# Fitting a minibinder to dihydrofolate reductase

This site on dihydrofolate reductase poses a mixed chemical problem: its helices and loops set hydrophobic side chains beside charges and hydrogen-bonding groups. A binder must cover the former without stranding the latter.

Target sequence: MSITLIAAISKNNVIGTEGRLPWHIPEDMKHFKTLTMGKVVLMGRKTWESIPEKFRPLPGRTNVIITRQPDYPVPTGVQTFQSTDDALKNDVMVIGGAEIYRQTIDRADRLEITYVDRVIEGDATFPAIDPSVWKEIAREDRDGLSFVTYARRQ

Starting binder: QETPTEQVVNLILAIINQTPRKKLATLEAYMRSEFGRAASDEAKELMREYREFLAEKVREEEAQ

The two are predicted to dock like this:
């Protein structure tokens, strides 16, 4: 079983910005697709609702939504859970938002982080990546980006 | 080769953690700098639809 958080973040751990992320969209888009395709993707209700109905569920991926609303309407093949505890029983790729990252990081086995090489002012942050808990096991540098894989220290 | 729908979905995923206003600004910057000259007519139309969706979300938030 594997629980992975995937996020793109600024140098200062900001995941929500004043419209400046991501300016390196093509490379991050390919990276994100490669890592999530064929997987279960877990997201909060507000994140789900931010996707236009025409583009959801995210194709090629099993979509799972965290919502406390009973009987929240979803298309065929989409699952809902009222808490992250219930949803994290399977291999999942957590794709946001900020609250869902915060609720899930302590049970995650891997982090797939795209660092955007800018300091950006914003109020939504990714949880602190404590180096005593998380070990960098792979890094792929690009112009203006780095793709970094963390594994939980044993 | 990415389909037009895949291009739009992947952009949505790249900005999924931003507010509706920030998503709209990001999409407009992306379309100006990266997308408009290389994209198929279908992808451009899907991006316009997404832009309209985001504009509605901004209006809904500002009305609250």
């Amino acid at each position: 079983m594997s629980i992975t958080l995937i996020a793109a973040i600024s140098k200062n751990n900001v995941i929500g910005t004043e419209g400046r992320l991501p300016w390196h969209i093509p490379e991050d888009m390919k990276h994100f697709k490669t890592l999530t395709m064929g997987k279960v993707v877990l997201m909060g209700r507000k994140t789900w609702e931010s996707i236009p109905e025409k583009f959801r569920p995210l194709p090629g991926r099993t979509n799972v939504i965290i919502t406390r609303q009973p009987d929240y309407p979803v298309p065929t093949g989409v699952q809902t859970f009222q808490s992250t505890d219930d949803a994290l029983k399977n291999d999942v790729m957590v794709i946001g938002g900020a609250e869902i990252y915060r609720q899930t990081i302590d049970r995650a086995d891997r982090l797939e982080i795209t660092y955007v090489d800018r300091v950006i002012e914003g109020d939504a942050t990714f949880p602190a990546i404590d180096p005593s808990v998380w070990k960098e096991i792979a890094r792929e540098d690009r112009d203006g980006l780095s793709f970094v894989t963390y594994a939980r220290r044993q | 080769q990415e389909t037009p729908t895949e291009q739009v979905v992947n952009l949505i995923l790249a900005i999924i953690n931003q507010t509706p206003r920030k998503k709209l600004a990001t999409l407009e910057a992306y379309m100006r700098s990266e997308f408009g000259r290389a994209a198929s007519d279908e992808a451009k139309e899907l991006m316009r639809e997404y832009r309209e969706f985001l504009a509605e979300k901004v209006r809904e938030e500002e009305a609250q």

Nothing here is measured; all structures and binding outcomes are computed. Mutated residues always belong to the binder, and the residues they touch to the target. Each candidate is compared with the parent sequence, the best design so far, and mutations carry forward only where stated.

## 1. N17D+Y30F+E34A+Y50R

Binder Asn17 touches target Ile15 and hydrogen-bonds to Tyr101. Tyr30 covers Ile25 and Pro26, Tyr50 meets Pro52, and Glu34 has no steady partner. The combination is predicted to be very detrimental to binding. No reliable pose emerges; burying a charge at position 17 is one possible cause.

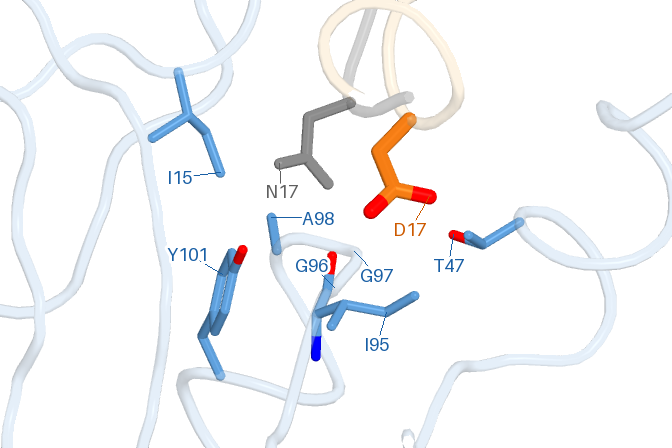
N17D overlaid on the parent pose near target Ile15 and Tyr101, with the old side chain gray, the new orange and target residues blue. Dashes in these pictures mark polar contacts in a single prediction; some don't hold up in repeat predictions, and the text doesn't count them.

## 2. I16L+L46G

Binder Ile16 contacts target Thr47 and Ile51, while Leu46 rests on Phe55. Predicted binding improves greatly, and this becomes the parent sequence. Leu16 additionally reaches Ile95, while Gly46 only grazes Phe55. Elsewhere, binder Ala14 gains Asp28 and Phe35 gains Trp23 and Pro26, though Leu13 loses Phe32. Leucine's branching, farther from the backbone, may fit the recess better, but neither mutation is tested alone.

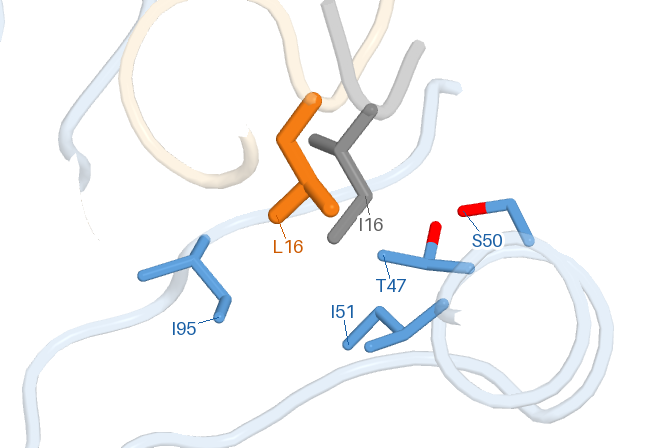
I16L among target Thr47, Ile51 and Ile95.

## 3. N17F+Q18S

Binder Asn17 now hydrogen-bonds to both target Tyr101 and the Ile95 backbone; Gln18 touches Gly16. The model suggests much lower affinity. Phe17 contacts Ile15 and Ile120 but cannot make those bonds, and Ser18 has no steady contact. Added hydrophobic surface apparently fails to compensate.

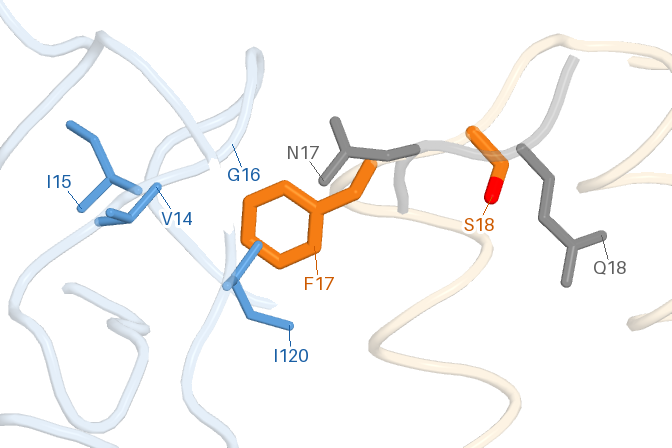
N17F+Q18S near target Ile15, Gly16 and Ile120, with the parent overlaid on the new pose.

## 4. L13V+Q18N

Binder Leu13 meets target Leu58, and Gln18 meets Gly16. With both shortened, computed affinity drops sharply. The binder cannot be placed reliably, perhaps because the side chains no longer reach their partners.

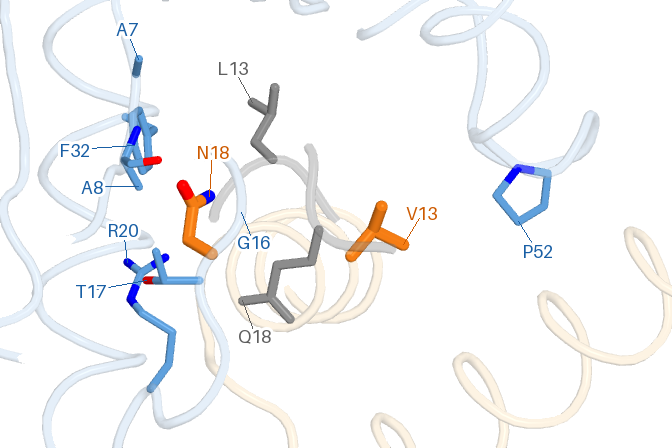
L13V+Q18N overlaid on the parent pose near target Gly16 and Phe32.

## 5. N10I+Y30F+E49W+F53I

Binder Asn10 touches target Met29 and Lys33, Tyr30 covers Ile25 and Pro26, Glu49 pairs with Lys54, and Phe53 spans Ser50 to Pro52. Should all four change, recognition is expected to deteriorate badly. The pose is uncertain, though losing a salt bridge and the Phe53 ring could contribute.

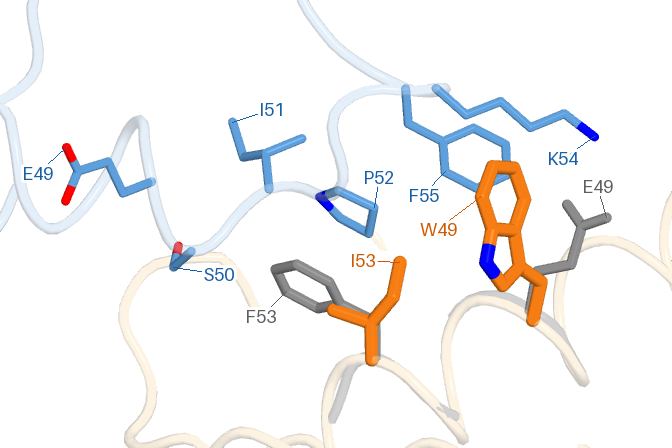
E49W+F53I overlaid on the parent pose near target Pro52 and Lys54.

## 6. E28Q+F35Y

Binder Glu28 has no steady partner; Phe35 lies against target Trp23 and Pro26. Modelled engagement is comparable to the parent's. Tyr35 keeps both contacts and adds Pro22, suggesting room for a hydroxyl but little reward.

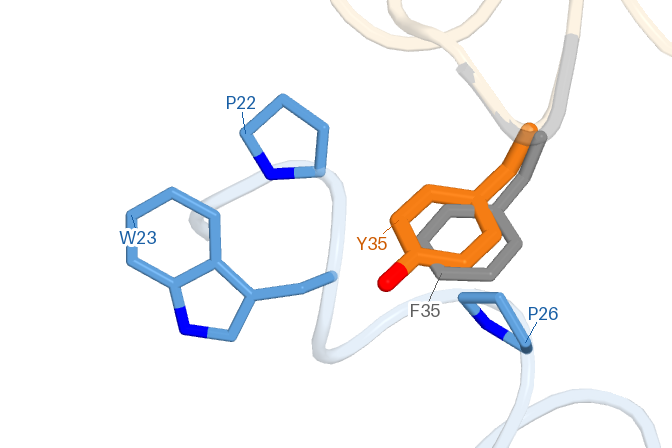
F35Y beside target Pro22, Trp23 and Pro26.

## 7. Q18F+K22R+F35Y+D41P

Binder Gln18 touches target Gly16, Lys22 meets Glu18, and Phe35 covers Trp23 and Pro26; Asp41 makes no lasting contact. The set is predicted to be neutral for binding. Phe18 adds Arg20, and Arg22 forms a salt bridge with Glu18. The cost of desolvating charges may offset these gains.

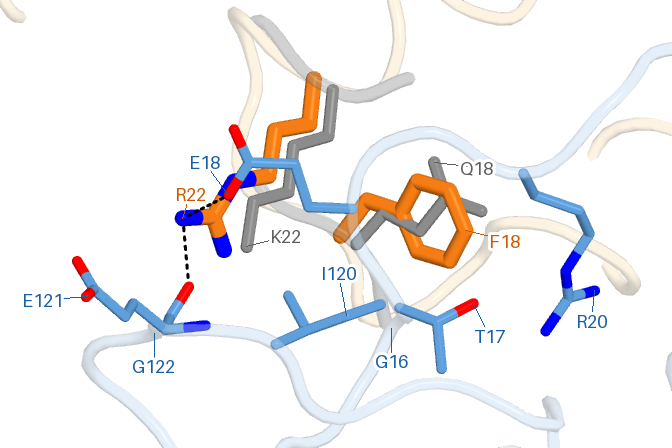
Q18F+K22R near target Gly16, Glu18 and Arg20.

## 8. A14S+T26Y+F35N+E49R

Binder Ala14 sits against target Asp28 and Met29, Thr26 grazes Ile25, Phe35 covers Trp23 and Pro26, and Glu49 pairs with Lys54. Here predicted binding worsens greatly. Ser14 loses Met29, Asn35 loses Trp23, and Arg49 brings positive charge beside Lys54. Repulsion and thinner packing plausibly combine.

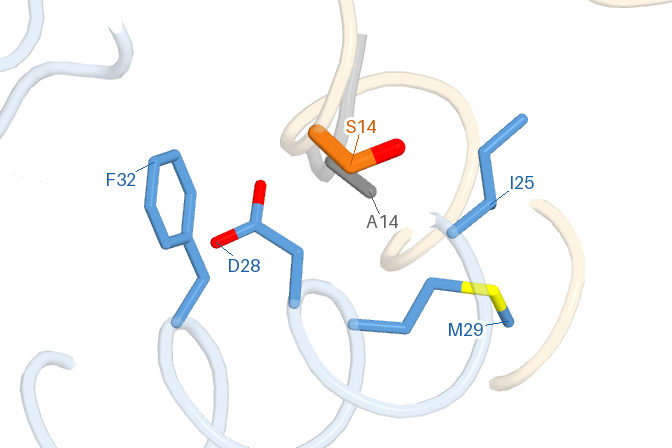
A14S beside target Asp28 and Met29.

## 9. L13I+K22R+F35Y+D41P

Binder Leu13 contacts target Leu58, Lys22 meets Glu18, and Phe35 covers Trp23 and Pro26; Asp41 is unengaged. The model leaves affinity about where it was. Ile13 adds Phe32, Tyr35 adds Pro22, and Arg22 bonds to Glu18 and the Glu121 backbone, while binder Asn10 loses Lys33. The contacts alone do not explain the lack of gain.

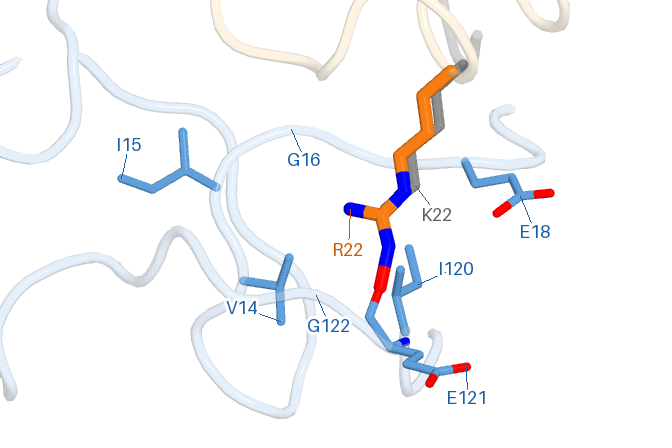
K22R near target Glu18 and Glu121.

## 10. F35D+G46V

Binder Phe35 covers target Trp23 and Pro26; Gly46 skims Phe55. Under these mutations, computed affinity holds steady. Asp35 keeps only Pro26, while Val46 restores packing against Phe55. Either the effects cancel or neither position matters much.

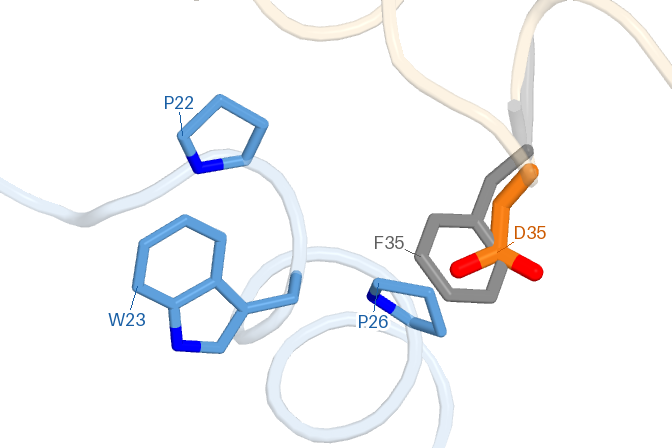
F35D beside target Trp23 and Pro26.

## 11. V8I+I12F

Binder Val8 and Ile12 both lean on target Phe55, with Ile12 also touching Ile51. If both are enlarged, predicted recognition deteriorates severely. No dependable pose results, and I suspect this patch lacks room for the bulk.

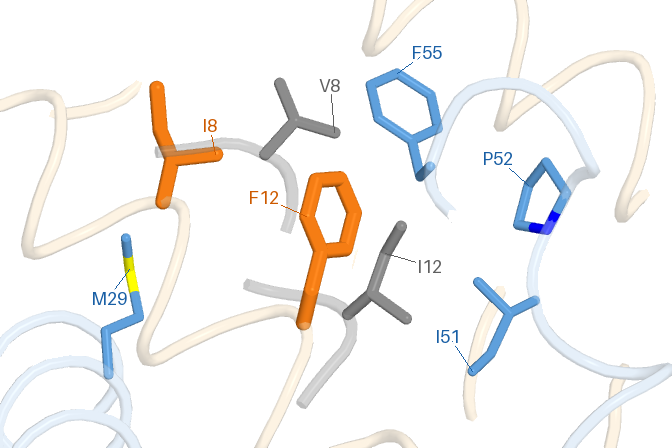
V8I+I12F overlaid on the parent pose near target Ile51 and Phe55.

## 12. N10M+L13M+A14F+K23Y

Binder Asn10 touches target Met29 and Lys33, Leu13 meets Leu58, Ala14 abuts Asp28 and Met29, and Lys23 hydrogen-bonds to Ser50. Modelled engagement is greatly reduced. The placement is unresolved, but a ring in alanine's space is a plausible source of clashes.

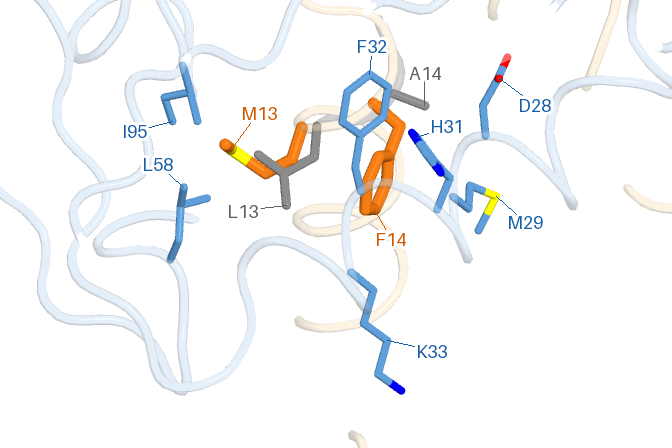
L13M+A14F overlaid on the parent pose near target Asp28, Met29 and Leu58.

## 13. V9Y+A14N+L16Q+F35D

Binder Val9 touches target Phe55 and Pro59, Ala14 abuts Asp28 and Met29, Leu16 contacts Thr47, Ile51 and Ile95, and Phe35 covers Trp23 and Pro26. These mutations are predicted to harm binding severely. The pose shifts, and Tyr9, Asn14 and Gln16 all form hydrogen bonds, but Gln16 loses Ile51, Asp35 disengages, and binder Leu11 leaves Met29. The new bonds seem a poor exchange for hydrophobic fit.

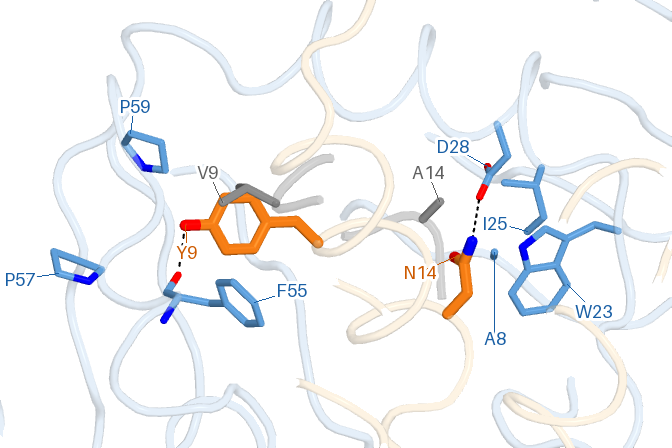
V9Y+A14N near target Trp23, Asp28, Phe55 and Pro59.

## 14. A14D+K23R

Binder Ala14 adjoins target Asp28 and Met29; Lys23 hydrogen-bonds to Ser50. For this pair, computed binding is far worse. No convincing pose appears. Repulsion between binder Asp14 and target Asp28 is a reasonable guess, although Arg23 may contribute.

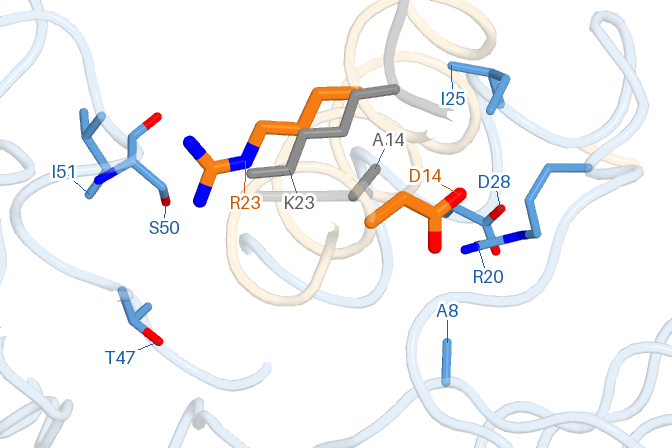
A14D+K23R overlaid on the parent pose near target Asp28 and Ser50.

## 15. E2D+I12H+K22R+Y30N

Binder Glu2 pairs with target Lys33, Ile12 touches Ile51 and Phe55, Lys22 meets Glu18, and Tyr30 covers Ile25 and Pro26. The model suggests far lower affinity and finds no settled pose. Since K22R is tolerated in other combinations, suspicion falls more on the polar replacements at positions 12 and 30.

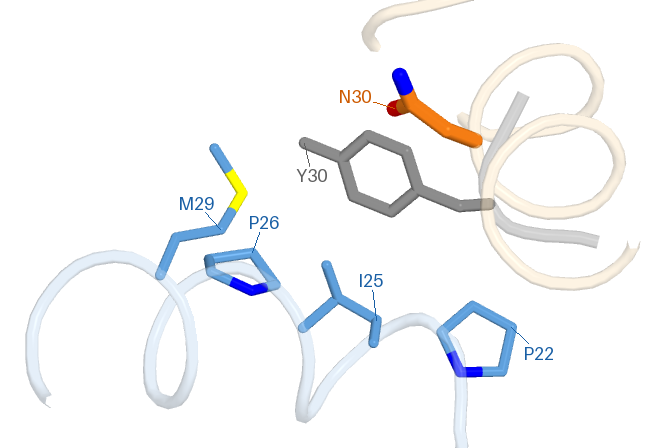
Y30N overlaid on the parent pose near target Ile25 and Pro26.

## 16. N17V+E49Y

Binder Asn17 bonds to target Tyr101 and the Ile95 backbone, and Glu49 pairs with Lys54. With both replaced, predicted affinity goes down. Val17 still touches Ile15 and Tyr49 lies against Lys54, so the missing hydrogen bonds and salt bridge are the likely cost.

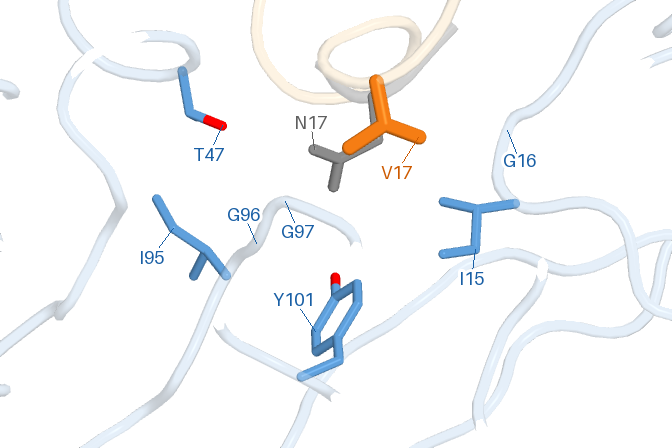
N17V among target Ile15, Ile95 and Tyr101.

## 17. T5H+Q18M+E28Q+E45Q

Binder Thr5 touches target Phe55 and Gln18 touches Gly16; Glu28 and Glu45 have no steady partners. With these mutations, recognition is expected to improve, and this becomes the parent sequence. His5 adds Lys54 and Met18 adds Thr17, while both new glutamines stay unengaged. Broader packing may help, as may reduced negative charge, but their shares cannot be separated.

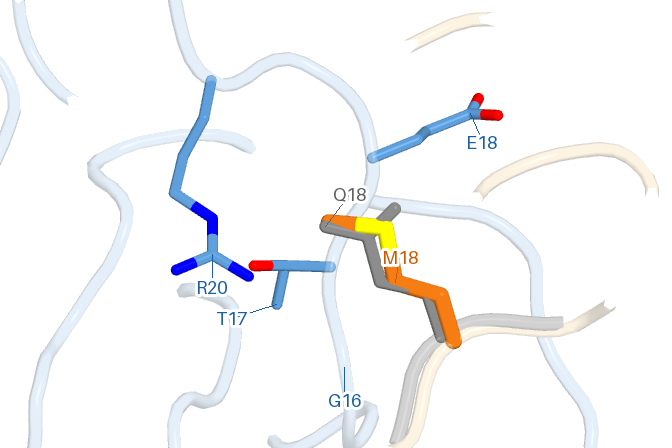
Q18M beside target Gly16 and Thr17.

## 18. E2W+N17F+K22I+K57N

Binder Glu2 pairs with target Lys33, Asn17 bonds to Ile95 and Tyr101, Lys22 meets Glu18 and the Glu121 backbone, and Lys57 brushes target Glu49. Modelled engagement falls far below the parent's. No trustworthy pose remains, plausibly because several polar anchors disappear together.

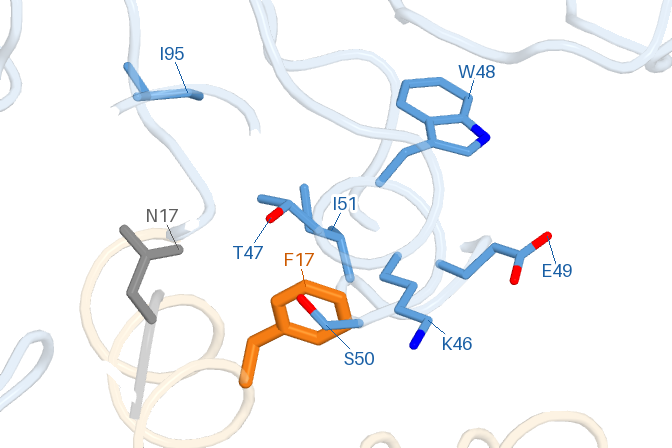
N17F overlaid on the parent pose near target Thr47, Ile51 and Ile95.

## What this target wants

The best design is candidate 17, carrying T5H+I16L+Q18M+E28Q+E45Q+L46G. It is predicted to bind far better than the start, with a confidently modelled interface.

Final binder: QETPHEQVVNLILAILNMTPRKKLATLQAYMRSEFGRAASDEAKQGMREYREFLAEKVREEEAQ

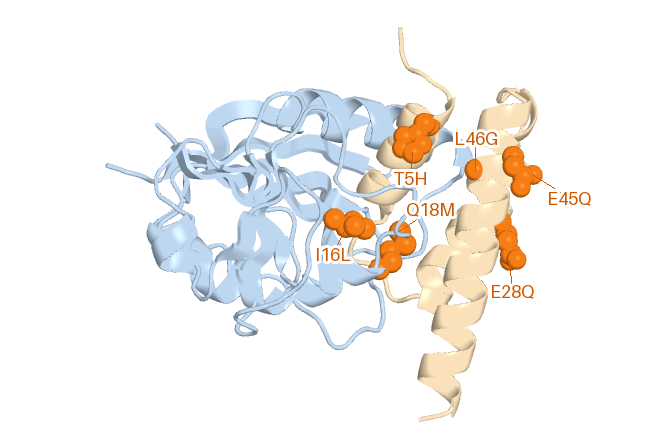
The final complex, with the target pale blue, the binder pale orange and side chains differing from the start as orange spheres.

The predictions favor an aliphatic first helix, with binder Val8, Val9, Ile12 and Leu13 covering target Phe32, Ile51, Phe55 and Leu58, and a small Ala14 beside target Asp28 and Met29. In the following binder loop, they favor Leu16 reaching target Ile95, Asn17 bonding to Tyr101 and the Ile95 backbone, and perhaps a long side chain at position 18. Around this core, the best design keeps aromatic Tyr30, Tyr50 and Phe53 against target prolines, and Glu2 and Glu49 opposite target lysines.

Binder positions 35 and 46 look more forgiving, and position 22 accepts arginine. Since every candidate combines mutations, these preferences are inferences. The predictions argue against crowding positions 12 and 14, making the hydrophobic core polar, removing the hydrogen bonds of Asn17, or placing like charges beside target Asp28 and Lys54.